# Mutating a minibinder against a UPF0342 protein

The binder covers a long, helical surface of the UPF0342 protein SAMN05444406_10633 from Eubacteriales, where aromatic and leucine side chains lie among glutamines and scattered charges. All structures and binding changes here are computed, not measured in the lab.

Target: MNVYDKAHELARALSASKEYRDYKAAKEKIYQDEANKRMLKDFKKRQFQLQAAFLSGKQPNEEELDKFRKLSELIQHSPAISNFLQAEYRLNTLISDIYKILSEAVDMDLDFMQEDEKEGDKEK

Starting binder, 84 residues: MTRRRAFLIANLLQALRPFITIFVLNAPGKSDREAERFLQDFLRELRRREGPMAPSPEEVGMVERAERIIRRMFPVLRRLFPPS

Modelled complex:
Amino acid sequence: MNVYDKAHELARALSASKEYRDYKAAKEKIYQDEANKRMLKDFKKRQFQLQAAFLSGKQPNEEELDKFRKLSELIQHSPAISNFLQAEYRLNTLISDIYKILSEAVDMDLDFMQEDEKEGDKEK
Amino acid sequence: MTRRRAFLIANLLQALRPFITIFVLNAPGKSDREAERFLQDFLRELRRREGPMAPSPEEVGMVERAERIIRRMFPVLRRLFPPS
């Protein structure tokens, strides 16, 4: 039980962290304003489209790039959305650092186990 | 078309996601030297965070693919948000 006791202690520390509290506060501010929710959703949608284009090896078209540039300029001048995106990044960085610590503590040889259909991973 | 391929694609999209966001928030108006430093710092953190939890060819290949894509994104994003 010692390992699980420590895991619960870690979960409590994470839930109480500044990074998580900042994320929740920033998210709440976004949810108070339908325009901010729509703008954030649109930014994430266009971000995903650009990522998918680059992933597929296709050239993003100039119209899509121009729309993304214009939306990004609005984001840069929106404290609510900018603060949320920064808080989200800091929280994700903290979680990734925790994941890295755990992965370095346990050296498992998985190259012969074929774990390629793993789903439900809580990594996000 | 396998579940394995969908998993790799999802992981690549997740690794790529923060680059565009953080670039938009931090790189506009920066000099070319500062923007290049940002790129190198991000790639170093990507390798640190998304490197293999346990060494496997698939996880190493995923990080290398994400890095290649980020290096292709960089000049496009730089053009959209040039130095001031």

Binder helix 1 runs across target Q47, Q51, L55, F68 and Y89. Helix 2 meets target S96, D97 and K100, while helix 3 covers target F54 and L65.

## Trial 1: R49K

The prediction for R49K is essentially unaltered binding. In helix 2, the arginine rests against target S96, whereas lysine only grazes T93, S96 and K100. Keeping the positive charge may be enough here. The starting design stays.

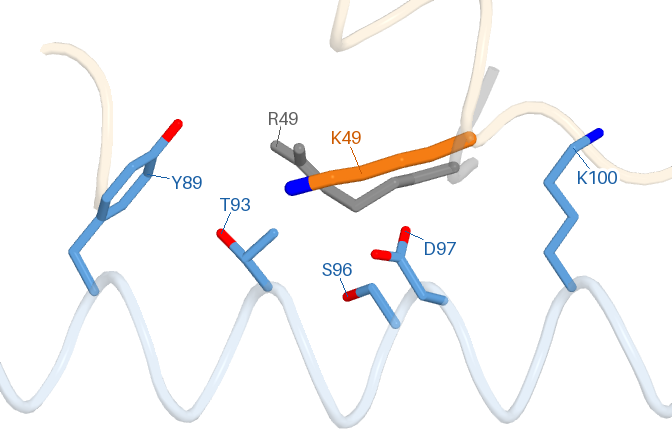
R49K, with the old side chain gray, the new one orange, and target Y89, T93, S96, D97 and K100 blue. These views use one predicted model apiece and draw its polar contacts as dashes; the text goes by what most predictions agree on, which may be fewer bonds.

## Trial 2: R3F+P55R

In this binder, R3F+P55R boosts predicted binding and becomes the best design so far. In helix 1, R3 hardly reaches target D116, but F3 lies against S103 and forms a backbone-to-backbone hydrogen bond with M108. Loop residue R55 brushes target D107, where proline had no lasting contact.

The binder shifts: its M1 and T2 engage target L110 and D107, while its R48 loses a salt bridge to target D97. Anchoring the N-terminus plausibly helps, though neither mutation can be credited alone.

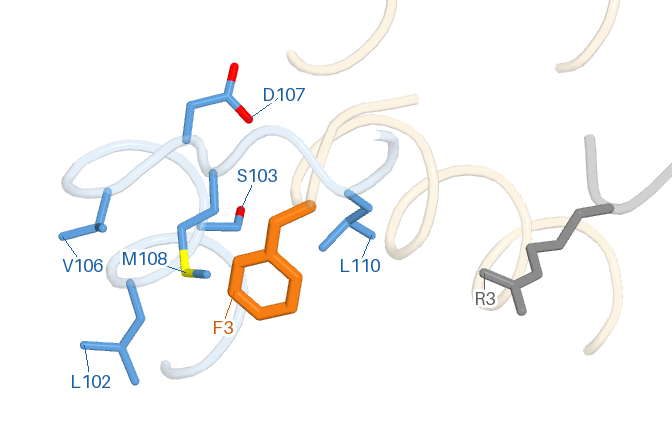
R3F near target S103, D107 and M108, with the old binder laid onto the new pose.

## Trial 3: I22F

Modelling places I22F above the best design so far, and it is carried forward. In helix 1, isoleucine touches target Y89, and phenylalanine spans both Y89 and Q86. The broader ring probably covers this patch better. Elsewhere, binder L25 leaves target Q86, and binder R55 gains a salt bridge to target E104.

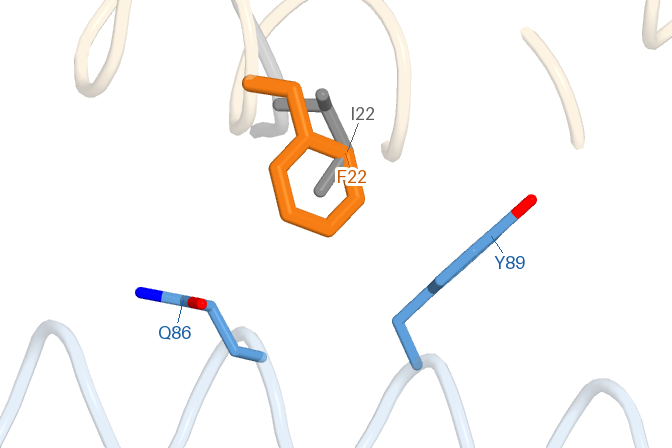
I22F beside target Q86 and Y89.

## Trial 4: N11G

With N11G, predicted binding stays put. Glycine removes a hydrogen bond from helix 1 to target S96, while new packing appears elsewhere, including binder I20 on target L50. The bond seems dispensable, or its loss is offset. N11 stays.

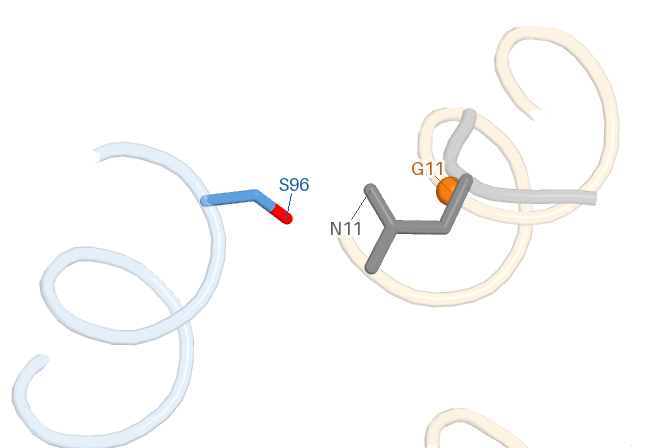
N11G beside target S96.

## Trial 5: R17T

The model reports about the same binding for R17T. Threonine gives up arginine's packing against target Q47 and Q51 but retains hydrogen bonds to both, which may be why helix 1 tolerates the shorter side chain. R17 is kept.

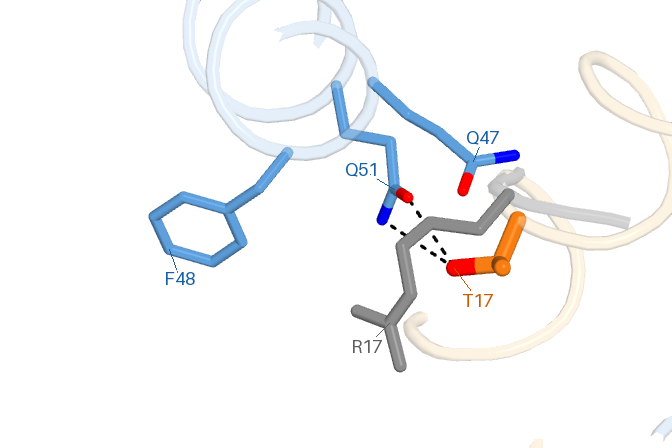
R17T near target Q47, F48 and Q51.

## Trial 6: R65Y

R65Y does not appreciably alter predicted binding. From helix 3, either side chain donates a hydrogen bond to the backbone of target L55, so tyrosine appears to offer nothing extra. R65 remains.

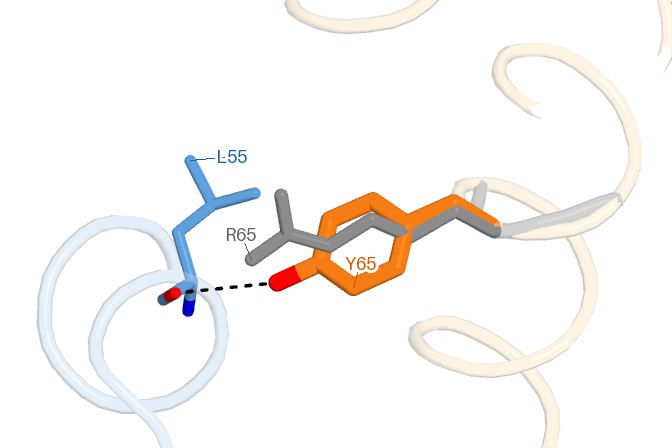
R65Y beside target L55.

## Trial 7: F3R

The reversion F3R is computed to be level with the best design so far. Arginine loses the contact with target S103 but keeps the backbone bond to M108 and engages D107 and L110. In this pose, backbone pairing may matter more than the ring. F3 stays.

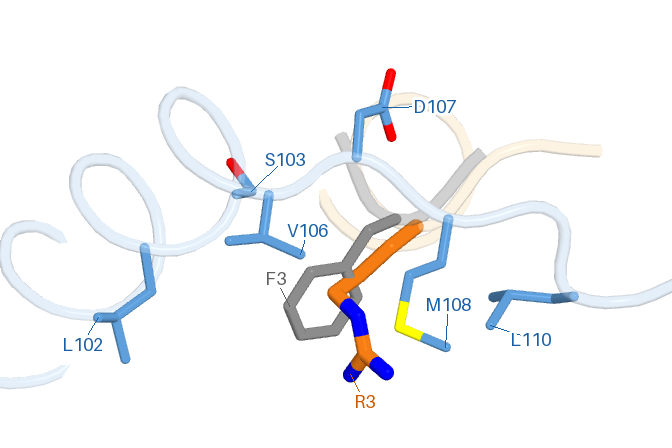
F3R near target S103, D107, M108 and L110.

## Trial 8: R49E+M53F

With R49E+M53F, predicted binding goes down sharply. In helix 2, R49 now forms a salt bridge with target D97, and M53 leans on target K100. Glutamate loses that bridge, and phenylalanine finds no stable partner. The binder shifts, and its N-terminus loses contacts with target S103, D107 and L110.

Placing a negative charge near target D97 is a plausible cause, but the bulky ring could also contribute. Both mutations are dropped.

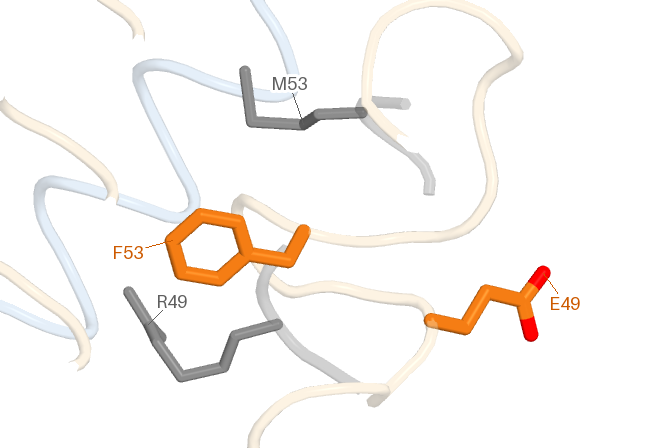
R49E+M53F, with the old binder laid onto the new pose.

## Trial 9: T2S

For T2S, the model gives roughly unchanged binding. Near the binder's N-terminus, threonine sits against target D107, while serine, a methyl group smaller, only skims that target loop. This packing seems to add little. T2 is retained.

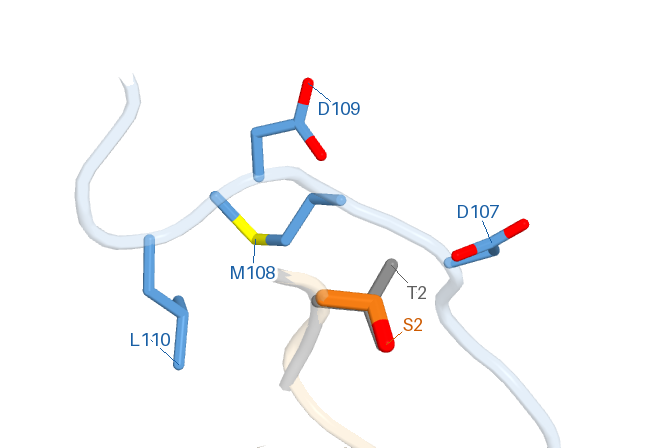
T2S near target D107, M108, D109 and L110.

## Trial 10: L25N

L25N reduces predicted binding and is set aside. This helix 1 leucine rests on target S82, whereas asparagine scarcely reaches I75 and S82. Nearby, binder F22 loses target Q86, and binder V24 loses target F43. A sizeable nonpolar side chain probably helps seat this part of the helix.

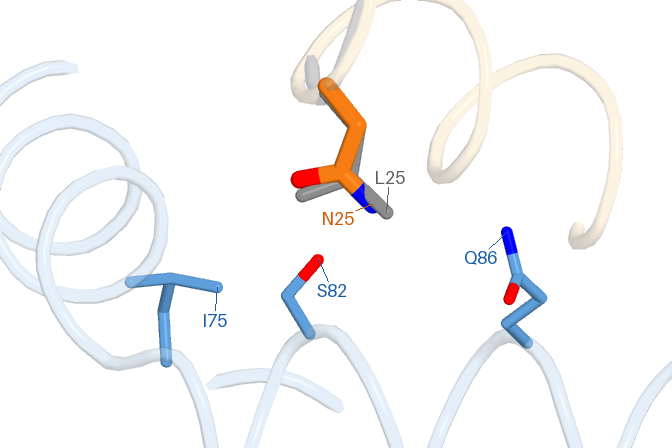
L25N near target I75, S82 and Q86.

## Trial 11: F3L+R49K

Modelling ranks F3L+R49K alongside the best design so far. Leucine preserves the backbone bond to target M108 and nestles against M108 and L110. Lysine trades the salt bridge with target D97 for a hydrogen bond to T93, suggesting that the bridge itself is not essential. Neither mutation is kept.

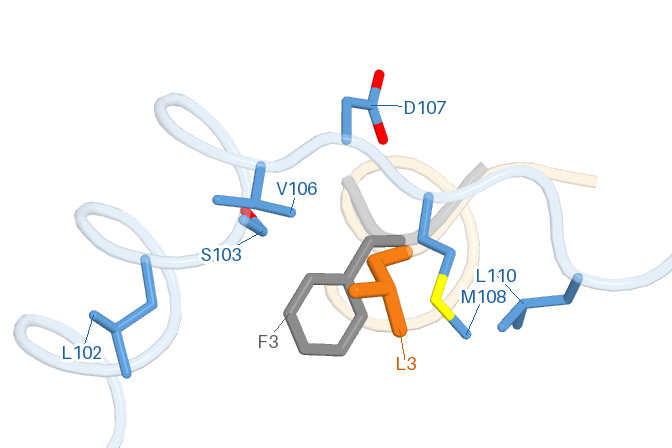
F3L near target S103, M108 and L110.

## Trial 12: F7V

With F7V, predicted binding goes up, making this the best design so far. In helix 1, phenylalanine contacts target Y99, while valine meets both Y99 and K100. Binder F3 also gains target Y99, and binder I20 gains target L50, although binder R65 loses its bond to target L55. The smaller side chain may let the helix settle more snugly.

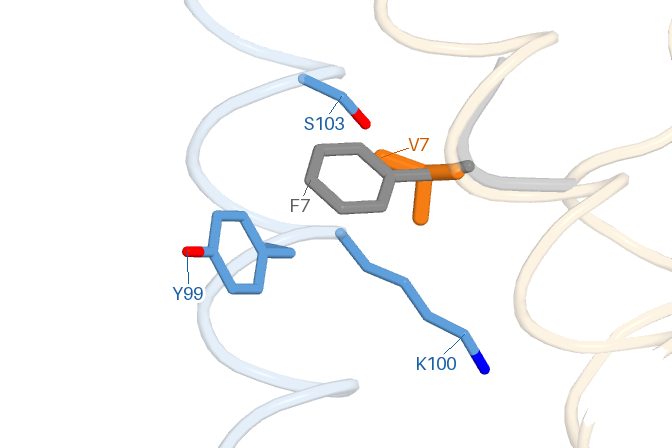
F7V near target Y99, K100 and S103.

## Trial 13: R72A

The prediction for R72A is little change in binding. Alanine in helix 3 still touches target F54 but cannot make arginine's hydrogen bond to its backbone. Binder R65 regains its bond to target L55, perhaps compensating. R72 stays.

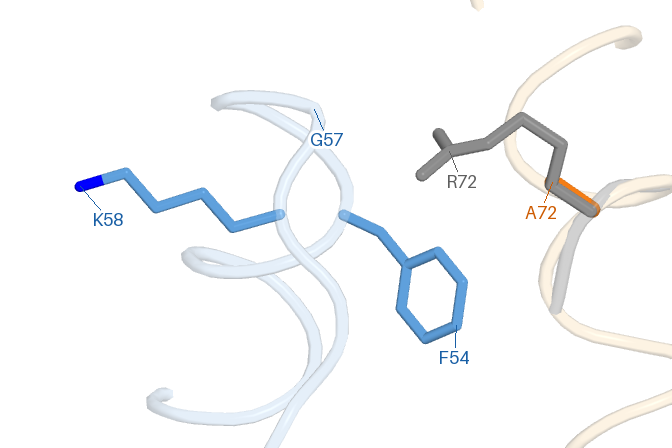
R72A near target F54, G57 and K58.

## Trial 14: R55N

In this binder, R55N leaves modelled binding much as it was. The loop loses its salt bridge to target E104, and asparagine makes no lasting contact. Surface ion pairs often contribute little because water competes for them, which may apply here. R55 is kept.

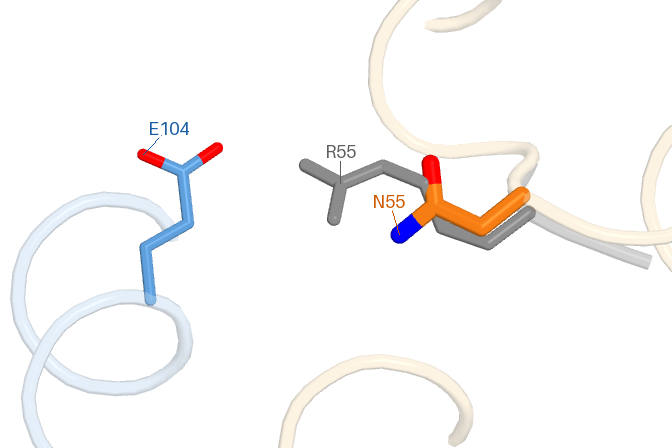
R55N beside target E104.

## Trial 15: E58D

E58D is predicted to tie with the best design so far. In helix 3, glutamate only brushes target K122, and the shorter aspartate has no steady partner, so there is apparently little to lose. E58 remains.

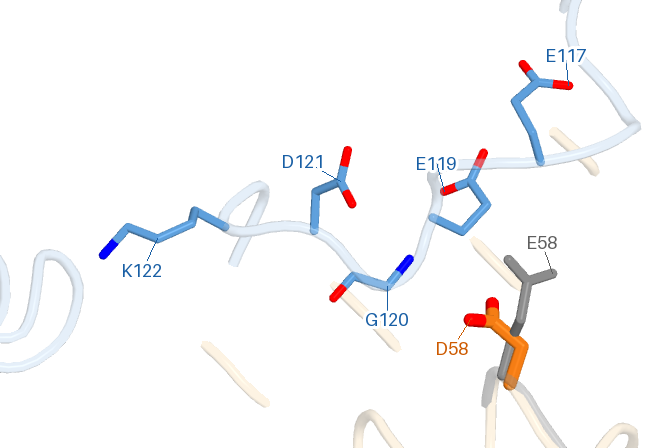
E58D near target E117, E119, D121 and K122.

## Trial 16: L25A+E50V

With L25A+E50V, computed binding falls steeply. Alanine no longer reaches target S82, and valine removes a salt bridge from helix 2 to target K100. Binder F22 again loses target Q86. The resemblance to L25N suggests that losing leucine contributes, but the two effects cannot be separated. Both mutations are discarded.

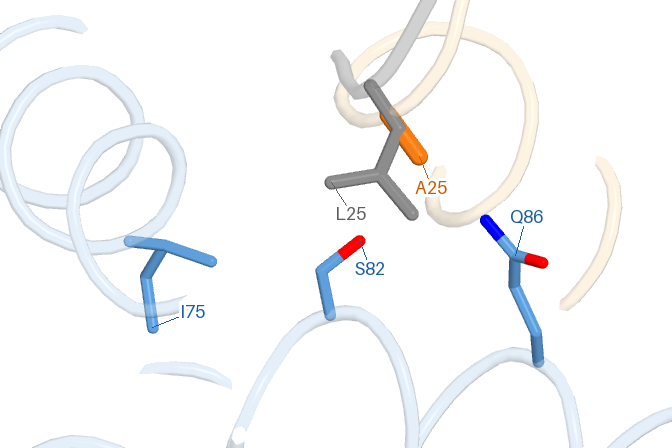
L25A near target I75, S82 and Q86.

## Trial 17: R65E

The model returns about the same binding for R65E. In this design, neither side chain holds a contact from helix 3 to the target, which probably explains why reversing the charge is tolerated. R65 stays.

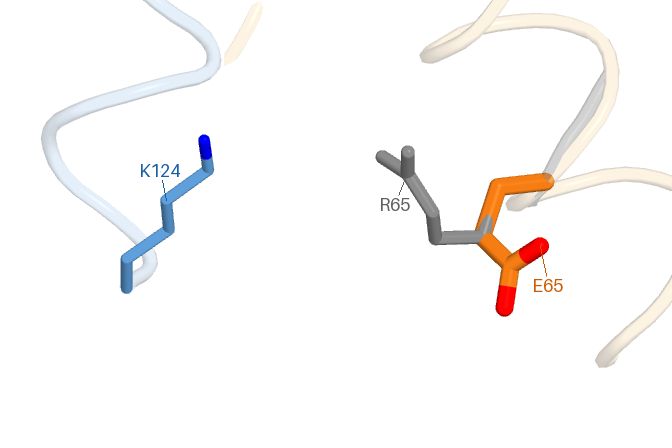
R65E near target K124.

## The design with R3F+F7V+I22F+P55R

The overall best design comes from trial 12. It is predicted to bind far better than the start, and its interface is modelled with confidence.

Final binder: MTFRRAVLIANLLQALRPFITFFVLNAPGKSDREAERFLQDFLRELRRREGPMARSPEEVGMVERAERIIRRMFPVLRRLFPPS

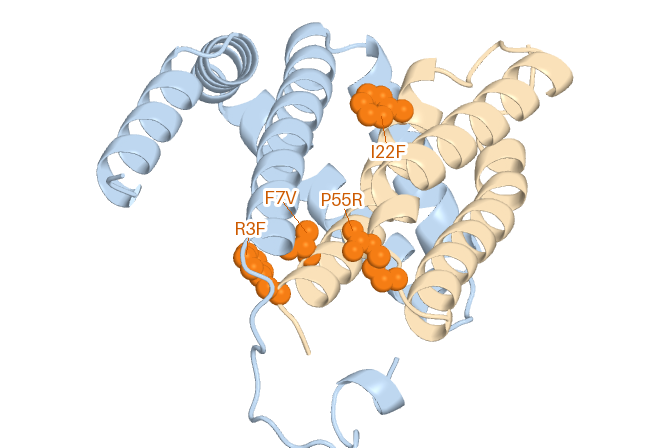
The final complex, with the target pale blue, the binder pale orange, and the side chains from R3F+F7V+I22F+P55R as orange spheres.

## What this target wants from a binder

The predictions favor a long, largely nonpolar face on helix 1. That means a compact valine at binder position 7 against target Y99 and K100, an aromatic ring at 22 across target Q86 and Y89, and leucine at 25 against target S82. They also appear to favor backbone pairing of the binder's N-terminus with target M108 and L110. Once that pose is established, position 3 accepts phenylalanine, arginine or leucine.

Binder positions 17 and 21 supply hydrogen bonds at target Q47 and Q51. Binder I20, V24, I69, M73, V76 and L80 cover the surface around target F54, L65 and F68, though these nonpolar residues are untested. Polar contacts from binder positions 11, 55 and 72 seem individually dispensable.

In helix 2, the predictions favor keeping a positive residue at 49, glutamate at 50 and methionine at 53, facing target D97 and K100, although the evidence for harm comes only from paired mutations. They argue against asparagine at 25, and most strongly against R49E+M53F and L25A+E50V.